The starting design was a 94-residue helical minibinder, modelled in complex with its target, an MBL fold metallo-hydrolase from Actinomycetota. Nothing here was measured in a laboratory: the structures were computed, and each effect was called from a structure prediction model's own scoring of the interface.

Target sequence: MPPLDEVASGLWRFTVTRNGMPPTMTAYVLRDGEDTILVDPLVAGETEPLLAALDEIVCGRVRILVTTPFHVRGSELLWRRWRARHEVTIFGHEHCAARLDDRSAFRPLRGGETLDGGVRAHQIGRPRRAEIPFELPSHRALAFGDTVLEIDGELRVWPRHREIERRRTWYEQRFLPTLDALTRLDVERVLVTHGQPVLRDGARALAASLTRSPWRRSSLY

Starting binder sequence: SRFPEEDAEEFERLFREFERLYKSGSLSSKEFFKLADKMLDLLFRNIKDKKLKKKLEFIDDEVEYYMFNYVLSGVPVSRDTKYKTVKRLLEIYR

The predicted pose of the binder on its target:
């Protein structure tokens, strides 16, 4: 299987299955004019074919977008690989720093910033969500970490696992409304770390996912 | 301390319960989630400092991420992670 799958012009995904078992994890590389953007790059398994394929794609300035501190993944490895030939910057929530040995290429975000090329870092789950969805206007795309995933052809919102009043109140009053605001963006594509990306009518698919909120009482309590 | 006596007593009781279960090897992931949530509730109720609240919010997110992995993938919370998480909550308490 080819290491990169071009799902739209200048937009590739690469997927890793841990020890051949689900769930699969997906990362993205895309062209942004003369520059390159990666989202949550995972470098695991048989890495040489993937790295060679990424080397062929990478051009100009390289921006590695990390949607959550838990998805730093191969960002530092790729920075080390490309820094001699490219200007490489790693963007993410400030807590990503704890997962980097060398922070010299790291630029922390709070959410709400606009980066070069009109890339927007969004804020969700005020104030307690460390995930930063990224809006990628050159591809009319919105990229999530774990907040939204795809199951059986449908986008699904992060379930509420904890059955305590503080978490229920936060989920309903602080988290879901900020996610609902993102349904108003002019996006055709929704990129997810788990499952298949939505390549058309992304804003509508995201809006539909909010009507399917999968919260249930958890056996954790 | 800056905590009402009842909340301070309850936090310290939860920490002793954690220590007891942790040392005996009897602390399951589910029991860890319950203890951590109770400790977090006490801290969120009492901490007013913005920098400490941001630290709490990230720890709360980490616990949610551990629950996500536990529910979705069956991955238990490691013994080291349980210890480090509760130690960080205790540091904020003090």
């Amino acid at each position: 299987m080819p290491p990169l799958d071009e799902v739209a012009s200048g937009l590739w995904r690469f997927t890793v299955t841990r020890n051949g078992m689900p769930p699969t994890m997906t990362a993205y590389v895309l062209r942004d004019g003369e520059d390159t953007i990666l989202v949550d790059p995972l470098v695991a398994g048989e890495t040489e074919p993937l790295l060679a394929a990424l080397d062929e794609i990478v051009c100009g300035r390289v921006r590695i977008l990390v949607t959550t501190p838990f998805h730093v993944r191969g960002s530092e490895l790729l920075w080390r690989r490309w820094r001699a030939r490219h200007e490489v910057t790693i963007f993410g929530h400030e807590h990503c720093a704890a997962r980097l040995d060398d922070r010299s290429a790291f630029r922390p975000l709070r959410g709400g910033e606009t980066l070069d090329g009109g890339v927007r870092a969004h804020q969700i789950g005020r104030p307690r969500r460390a995930e930063i969805p990224f809006e990628l206007p050159s591809h009319r795309a919105l990229a999530f970490g774990d907040t939204v995933l795809e199951i059986d052809g449908e986008l699904r919102v992060w379930p509420r696992h904890r059955e305590i009043e503080r978490r229920r109140t936060w989920y309903e009053q602080r988290f879901l409304p900020t996610l609902d605001a993102l349904t108003r963006l002019d996006v055709e594509r929704v990129l997810v770390t788990h499952g298949q990306p939505v390549l058309r009518d992304g804003a509508r698919a995201l809006a539909a996912s909010l009507t399917r909120s999968p919260w249930r009482r958890s056996s954790l309590y | 301390s800056r905590f009402p006596e009842e909340d301070a007593e309850e936090f310290e009781r939860l920490f002793r319960e954690f220590e007891r279960l942790y040392k005996s090897g009897s602390l399951s992931s589910k029991e860890f989630f319950k203890l951590a949530d109770k400790m977090l509730d006490l801290l969120f109720r009492n901490i007013k400092d913005k920098k400490l609240k941001k630290k709490l919010e990230f720890i709360d997110d980490e616990v949610e991420y551990y629950m996500f992995n536990y529910v979705l993938s069956g991955v238990p919370v490691s013994r080291d992670t349980k210890y480090k998480t509760v130690k960080r909550l205790l540091e904020i308490y003090r």

The binder lay on the target mainly through its second and third helices. The surface beneath them was rich in arginine, and the binder met it with acids. On helix 3, Asp60 formed salt bridges with the target's Arg128, Arg162, Arg166 and Arg167, Glu64 with its Arg162 and Arg167, and Glu62 with its Arg99. On helix 2, Asp37 and Asp41 paired with the target's Arg162 and Arg166. Between these charges sat greasier contacts: binder Phe58 lay against the target's His95, Tyr65 against its Phe70, and Phe68 against its Asp146 and Trp158. Lys30, Phe33 and Tyr70 of the binder all touched the target's Leu220. All mutations below are in the binder, and each round was compared with the baseline, the best design up to that point.

Round 1 combined three mutations on helix 3, D60E, E64D and V71Q. Together they were predicted to improve binding greatly, and the triple mutant became the baseline. Glu60 kept the salt bridges to the target's Arg166 and Arg167 but gave up those to Arg128 and Arg162. Asp64 still paired with Arg167 and lay on Trp158, while its second salt bridge moved from Arg162 to Arg160. Val71 had touched only the target's His161; Gln71 hydrogen-bonded to Trp158 and packed on Trp215. The polar side chain at 71 may have helped by adding that hydrogen bond, but the three effects were not separated.

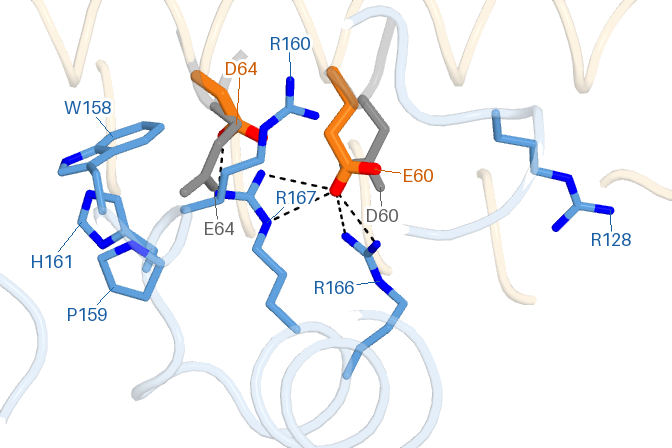
Close-up of D60E and E64D, with the old side chains in gray, the new ones in orange and target residues, including Arg160, Arg166 and Arg167, in blue. The close-ups each come from a single predicted structure, whose polar contacts are dashed; the description keeps to bonds found in a majority of the models.

Round 2 carried one mutation, F68K, in the middle of helix 3. It was predicted to leave binding about unchanged, so the baseline stayed. Phe68 had packed on the target's Asp146, Trp158, His194 and Trp215. Lys68 lost Trp215 but kept the other three, adding a salt bridge to Asp146 and a hydrogen bond to His194. The new charge pairing probably made up for the lost aromatic packing.

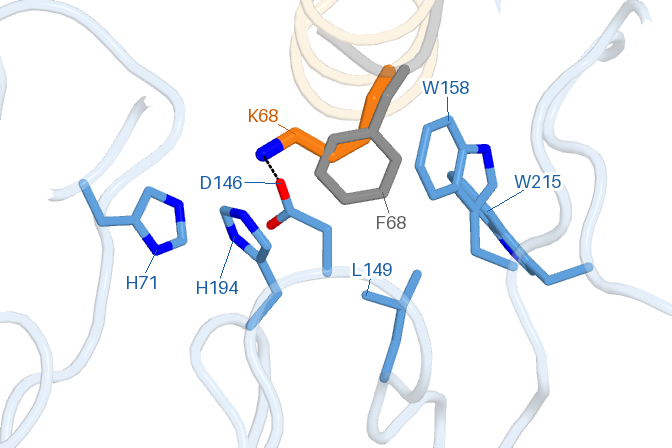
Close-up of F68K, with the target's Asp146, Trp158, His194 and Trp215 among the residues drawn.

Round 3 placed proline at the same position, F68P. This mutant was predicted to bind far more weakly, and the baseline was kept. Pro68 only grazed the target's Asp146 and Trp158, and the whole binder shifted: Glu62 came away from the target's Phe70, and Asp64 from its Trp158 and Arg160. Proline generally disrupts helices, which is a likely reason for the loss.

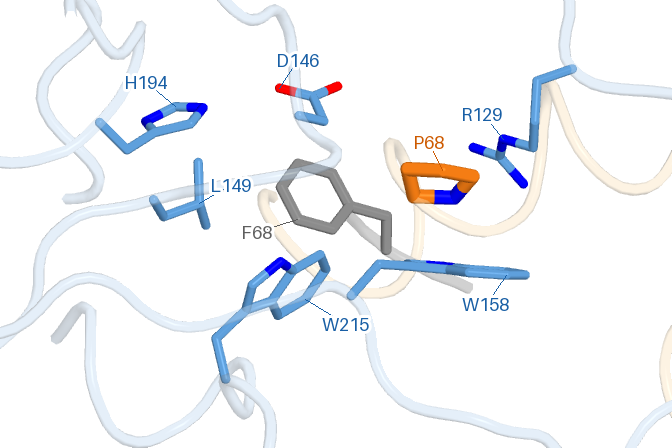
Close-up of F68P, with the target's Asp146, Trp158, His194 and Trp215 among the residues drawn.

Round 4 joined K30F on helix 2 to D64W and Y65M on helix 3. The combination was predicted to impair binding severely, and the baseline did not change. The model reached no trustworthy arrangement, so the new side chains' contacts could not be read. In the baseline, Lys30 had packed on the target's Leu220, Asp64 had paired with its Arg160 and Arg167, and Tyr65 had covered its Phe70. Losing the negative charge at 64 was a plausible contributor, though no mutation was tested alone.

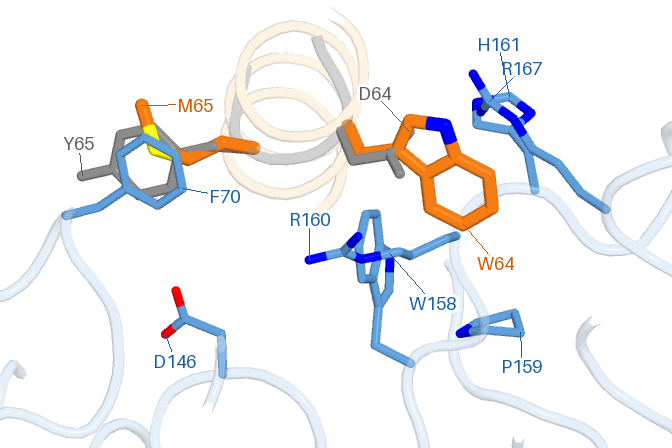
Close-up of D64W and Y65M laid onto the earlier design's pose, with the target's Phe70, Trp158, Arg160 and Arg167 among the residues drawn.

Round 5 brought together K30M and D41Y on helix 2 and M67Q on helix 3. The trio was predicted to bind far more weakly, leaving the baseline in place. Again the predicted complex was too uncertain to show what the new residues did. Before the change, Lys30 had touched the target's Leu220, Asp41 had formed a salt bridge with its Arg166, and Met67 had packed on its Trp158 and Tyr221. Removing the acid that faced Arg166 may have hurt, but the blame cannot be divided.

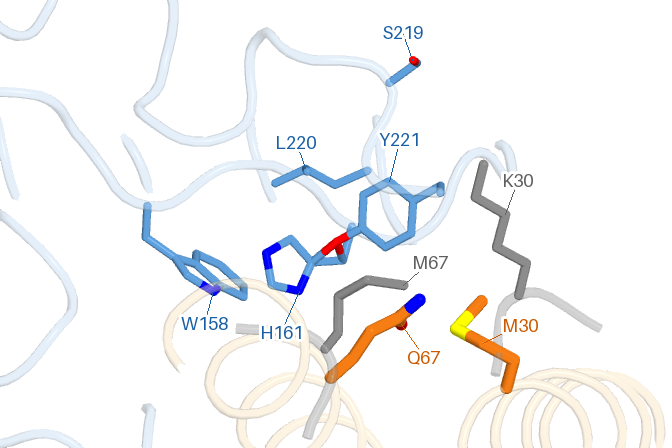
Close-up of K30M and M67Q, with the target's Trp158, Leu220 and Tyr221 among the residues drawn.

Round 6 tested K54I, F68V and S73D, all on helix 3. Binding was predicted to be about the same, and the baseline stood. Lys54 had formed a salt bridge with the target's Glu94, whereas Ile54 made no steady contact. Val68 kept the target's Trp158 and Trp215, lost Asp146 and His194, and gained His161. Ser73 had hardly met the target; Asp73 hydrogen-bonded to its His71 and His194, yet lay near Asp146, which has the same charge. The binder also sat differently, so these gains and losses could not be weighed one by one.

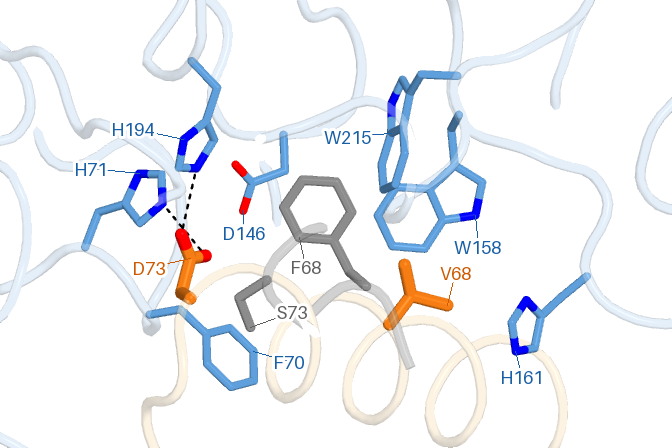
Close-up of F68V and S73D, with the target's His71, Asp146, Trp158 and His194 among the residues drawn.

Round 7 consisted of K30N on helix 2 with E60Y and F68I on helix 3. This version was predicted to impair binding severely, and it was not carried forward. No dependable placement emerged for the mutant. What it replaced was clear: Lys30 on the target's Leu220, Glu60 paired with its Arg166 and Arg167, and Phe68 packed among its Asp146, Trp158, His194 and Trp215. Loss of the charge at 60 was a likely factor, but not an isolated one.

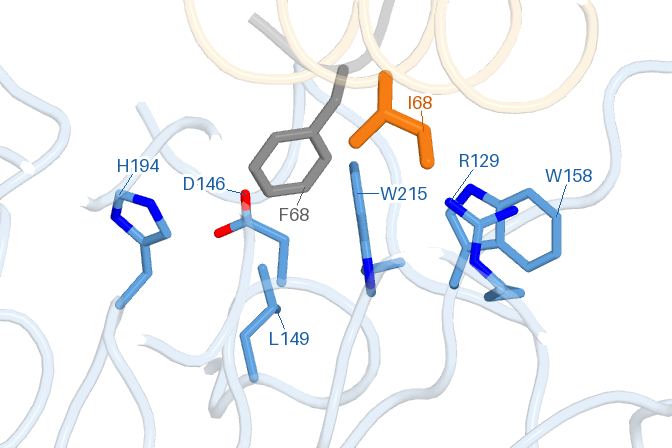
Close-up of F68I, with the target's Asp146, Trp158, His194 and Trp215 among the residues drawn.

Round 8 paired F44L on helix 2 with E60D and E62T on helix 3. The result was predicted to bind about as tightly as the baseline, which remained. Leu44 still packed on the target's Arg166, and Thr62 still covered its Phe70. Asp60 held the salt bridges to Arg166 and Arg167 and regained those to Arg128 and Arg162, while Asp64 lost its contacts with Arg160. Keeping an acid at 60 probably preserved the essential charge pairing.

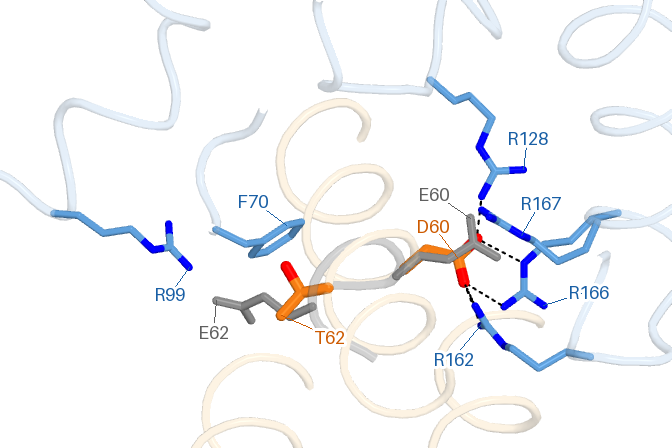
Close-up of E60D and E62T, with the target's Phe70, Arg128, Arg162, Arg166 and Arg167 among the residues drawn.

Round 9 changed helix 2 with F44Y and helix 3 with Q71I and L72A. The triple mutant was predicted to bind more weakly, and the baseline held. Tyr44 packed on the target's Arg166 just as Phe44 had. Ile71 lost the side-chain hydrogen bond to Trp158 and the packing on Trp215, leaving only a hydrogen bond from its backbone to Arg217. Leu72 had packed on the target's Pro23, His194 and Trp215, while Ala72 merely brushed Arg217, Leu220 and Tyr221. Alanine was probably too small to replace leucine there, though the Gln71 change may also have counted.

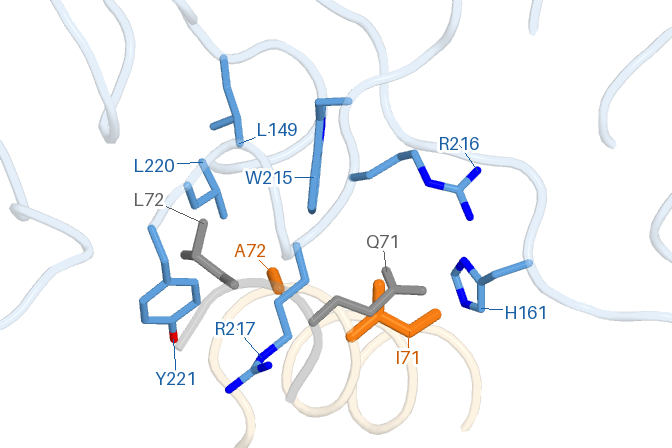
Close-up of Q71I and L72A, with the target's Trp215, Arg217, Leu220 and Tyr221 among the residues drawn.

Round 10 made a single substitution on helix 3, Y65H. It was predicted to improve binding, and the mutant became the baseline. Tyr65 had packed on the target's Phe70, and His65 did the same. Both side chains are aromatic, and the contacts do not explain the gain.

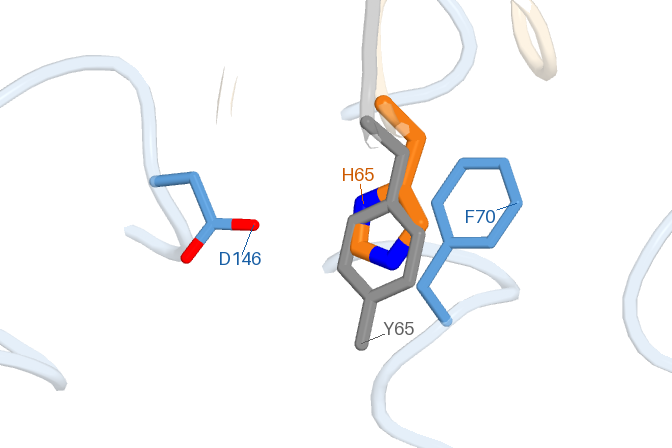
Close-up of Y65H, with the target's Phe70 and Asp146 drawn.

Round 11 put an acid near the end of helix 3, L72E. The mutant was predicted to bind far more weakly, so the baseline was retained. Leu72 had packed on the target's Pro23, His194 and Trp215; where Glu72 would go was not predicted with any confidence. A charged side chain was probably a poor substitute for a greasy one beside proline and tryptophan.

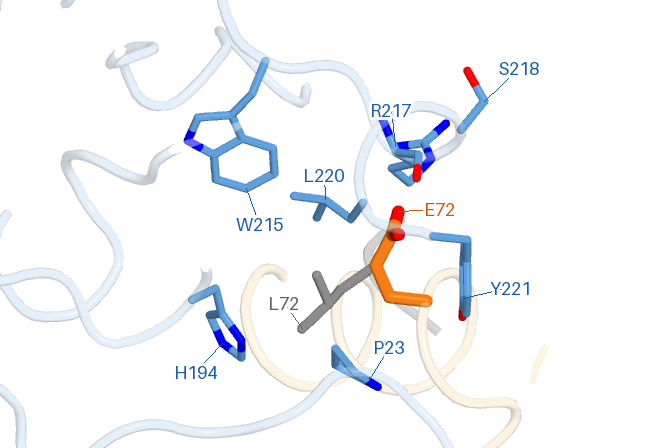
Close-up of L72E, with the target's Pro23, His194 and Trp215 among the residues drawn.

Round 12 reversed a charge on helix 3 through E62K. Binding was predicted to be essentially unaltered, and the baseline stayed as it was. Glu62 had packed on the target's Phe70 and formed a salt bridge with its Arg99. Lys62 kept the first contact and lost the second, which suggests that the salt bridge to Arg99 contributed little.

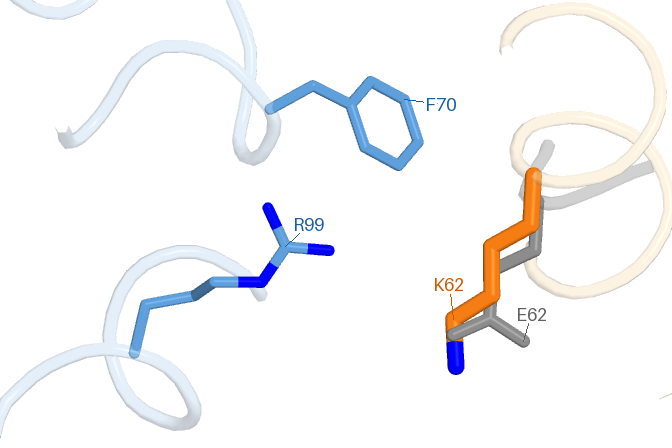
Close-up of E62K, with the target's Phe70 and Arg99 drawn.

Round 13 united three helix 3 mutations, F58D, D64E and H65Y, the last restoring the original tyrosine. The set was predicted to impair binding severely, and the baseline was unchanged. The modelled complex was too unsure for its new contacts to be described. Phe58 had packed on the target's His95, Asp64 had lain on its Trp158 and paired with its Arg167, and His65 had covered its Phe70. Trading an aromatic ring for a charge at 58 was a plausible cause, but the other two changes could have shared in it.

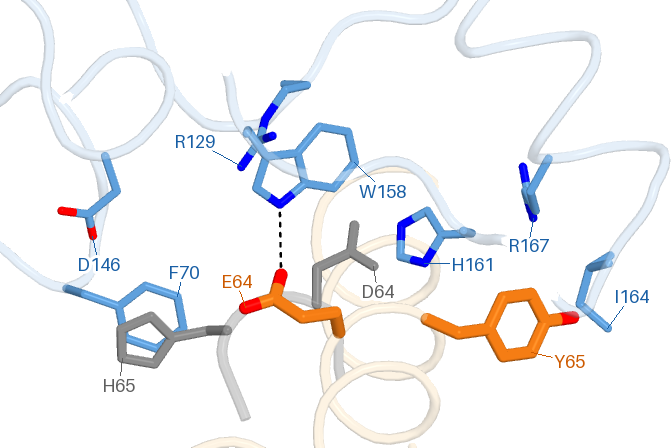
Close-up of D64E and H65Y, with the target's Phe70, Trp158 and Arg167 among the residues drawn.

Round 14 introduced E57A, D64Q and M67Q, again on helix 3. Together they were predicted to bind more weakly, and the baseline was kept. Residue 57 had no steady contact with the target before or after. Gln64 still packed on Trp158 and gained a hydrogen bond to Arg160, but its salt bridge to Arg167 was gone. Gln67 packed on the target's Tyr221, where Met67 had made no steady contact. The neutral side chain at 64 probably served less well among arginines than the acid did.

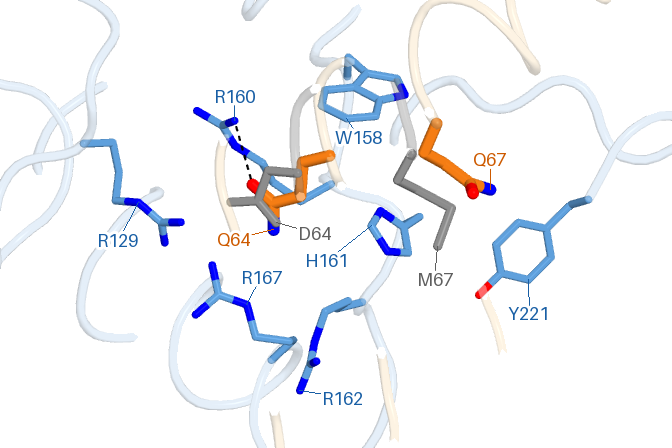
Close-up of D64Q and M67Q, with the target's Trp158, Arg160, Arg167 and Tyr221 among the residues drawn.

Round 15 combined D41E on helix 2 with K54D and E57Y on helix 3. The trio was predicted to bind more tightly and became the baseline. Glu41 kept the salt bridge to the target's Arg166 and also packed on that residue and on Ile164. Asp54 gave up Lys54's salt bridge to Glu94 and made no steady contact. Tyr57 packed on the target's Pro127, where Glu57 had touched nothing steadily. Nearby, Asp61 now hydrogen-bonded to the backbone of the target's Ala130. The added aromatic packing at 57 may have helped, but the mutations were not tested apart.

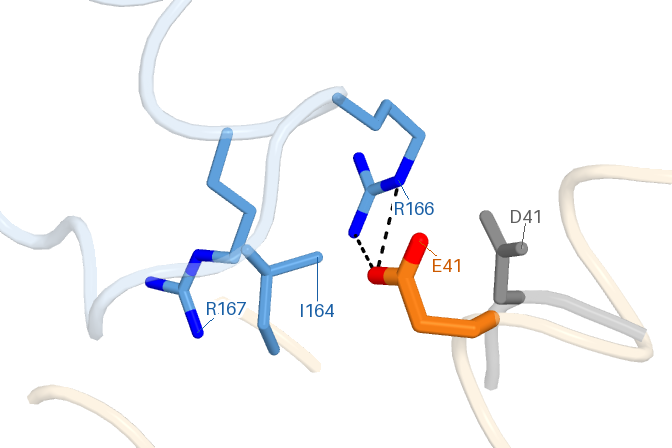
Close-up of D41E, with the target's Ile164, Arg166 and Arg167 drawn.

Round 16 altered three acids of helix 3 through E60A, D61Q and D64M. This mutant was predicted to bind far more weakly, and the baseline remained. Its pose could not be trusted. Glu60 had paired with the target's Arg129, Arg166 and Arg167, Asp61 with its Arg129, and Asp64 with its Arg167. Removing three negative charges facing arginines was the likely problem, although their separate shares are unknown.

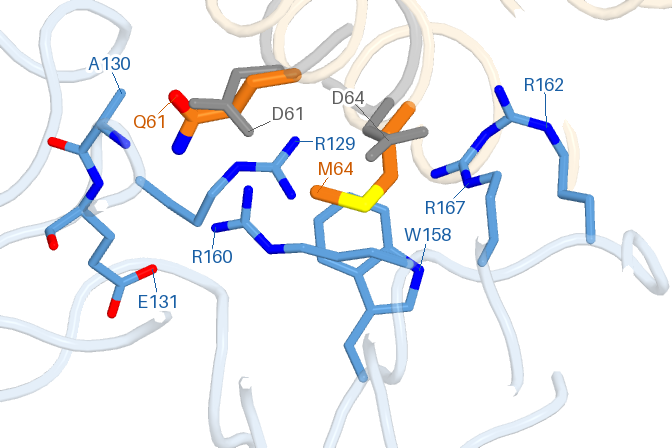
Close-up of D61Q and D64M laid onto the earlier design's pose, with the target's Arg129, Ala130, Trp158 and Arg167 among the residues drawn.

Round 17 applied E62W, M67Y and Y70E along helix 3. The combination was predicted to impair binding, and the baseline was not replaced. Trp62 stayed on the target's Phe70 but lost the salt bridge to Arg99. Met67 had only skimmed Arg162, and Tyr67 made no steady contact. Tyr70 had packed on the target's Leu220, a contact that Glu70 did not keep. That lost packing was a plausible cause, though not an isolated one.

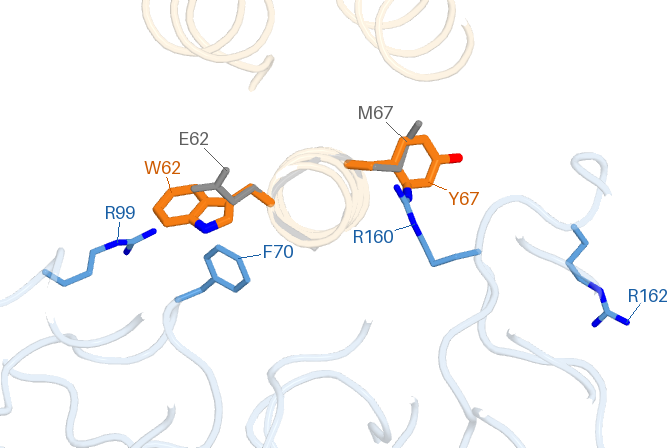
Close-up of E62W and M67Y, with the target's Phe70, Arg99 and Arg162 among the residues drawn.

Round 18 shortened one aromatic side chain on helix 3, F58L. It was predicted to bind more weakly than the baseline, which stayed in place. Phe58 had packed on the target's Pro69, Phe70, His95 and Ala130, whereas Leu58 held only His95. The smaller, non-aromatic side chain probably could not cover the same surface.

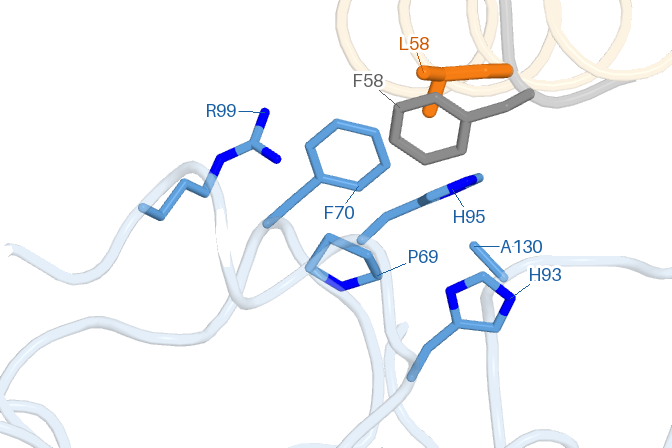
Close-up of F58L, with the target's Pro69, Phe70, His95 and Ala130 among the residues drawn.

The best design overall was therefore the one from round 15, carrying D41E, K54D, E57Y, D60E, E64D, Y65H and V71Q. It was predicted to bind far more tightly than the starting design.

Final binder sequence: SRFPEEDAEEFERLFREFERLYKSGSLSSKEFFKLADKMLELLFRNIKDKKLKDKLYFIEDEVDHYMFNYQLSGVPVSRDTKYKTVKRLLEIYR

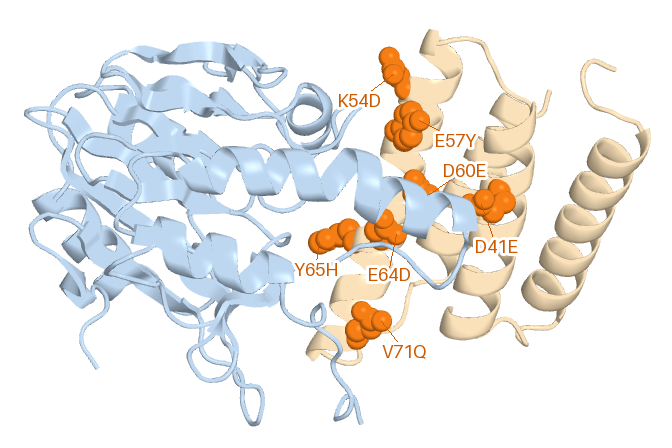
The whole final complex, with the target in pale blue, the binder in pale orange and the side chains that differ from the start as orange spheres.

Taken together, the predictions favored a binder that set acids against the target's arginines and greasy or aromatic side chains between them. Position 60 called for an acid facing Arg166 and Arg167: glutamate and aspartate both appeared in designs that held up, while tyrosine and alanine appeared only in failing combinations. Aspartate was favored at 64, near Trp158 and Arg167, and an acid at 41, near Arg166, though no change at either position was tested alone. Asp61 belonged to the same charged patch, with similar doubt.

The clearest packing lessons came from single mutations. Position 58 favored phenylalanine over leucine, and position 72 favored leucine over glutamate. Histidine was preferred to tyrosine at 65, for reasons the contacts did not reveal. Position 68 accepted phenylalanine or lysine, but not proline. Position 62 was tolerant, since lysine did about as well as glutamate while still covering Phe70. Tyrosine at 57 and 70 and glutamine at 71 also looked favorable, on evidence from combined mutations only.

What the predictions advised against was proline within helix 3, charge in place of leucine at 72, and the removal of several arginine-facing acids at once.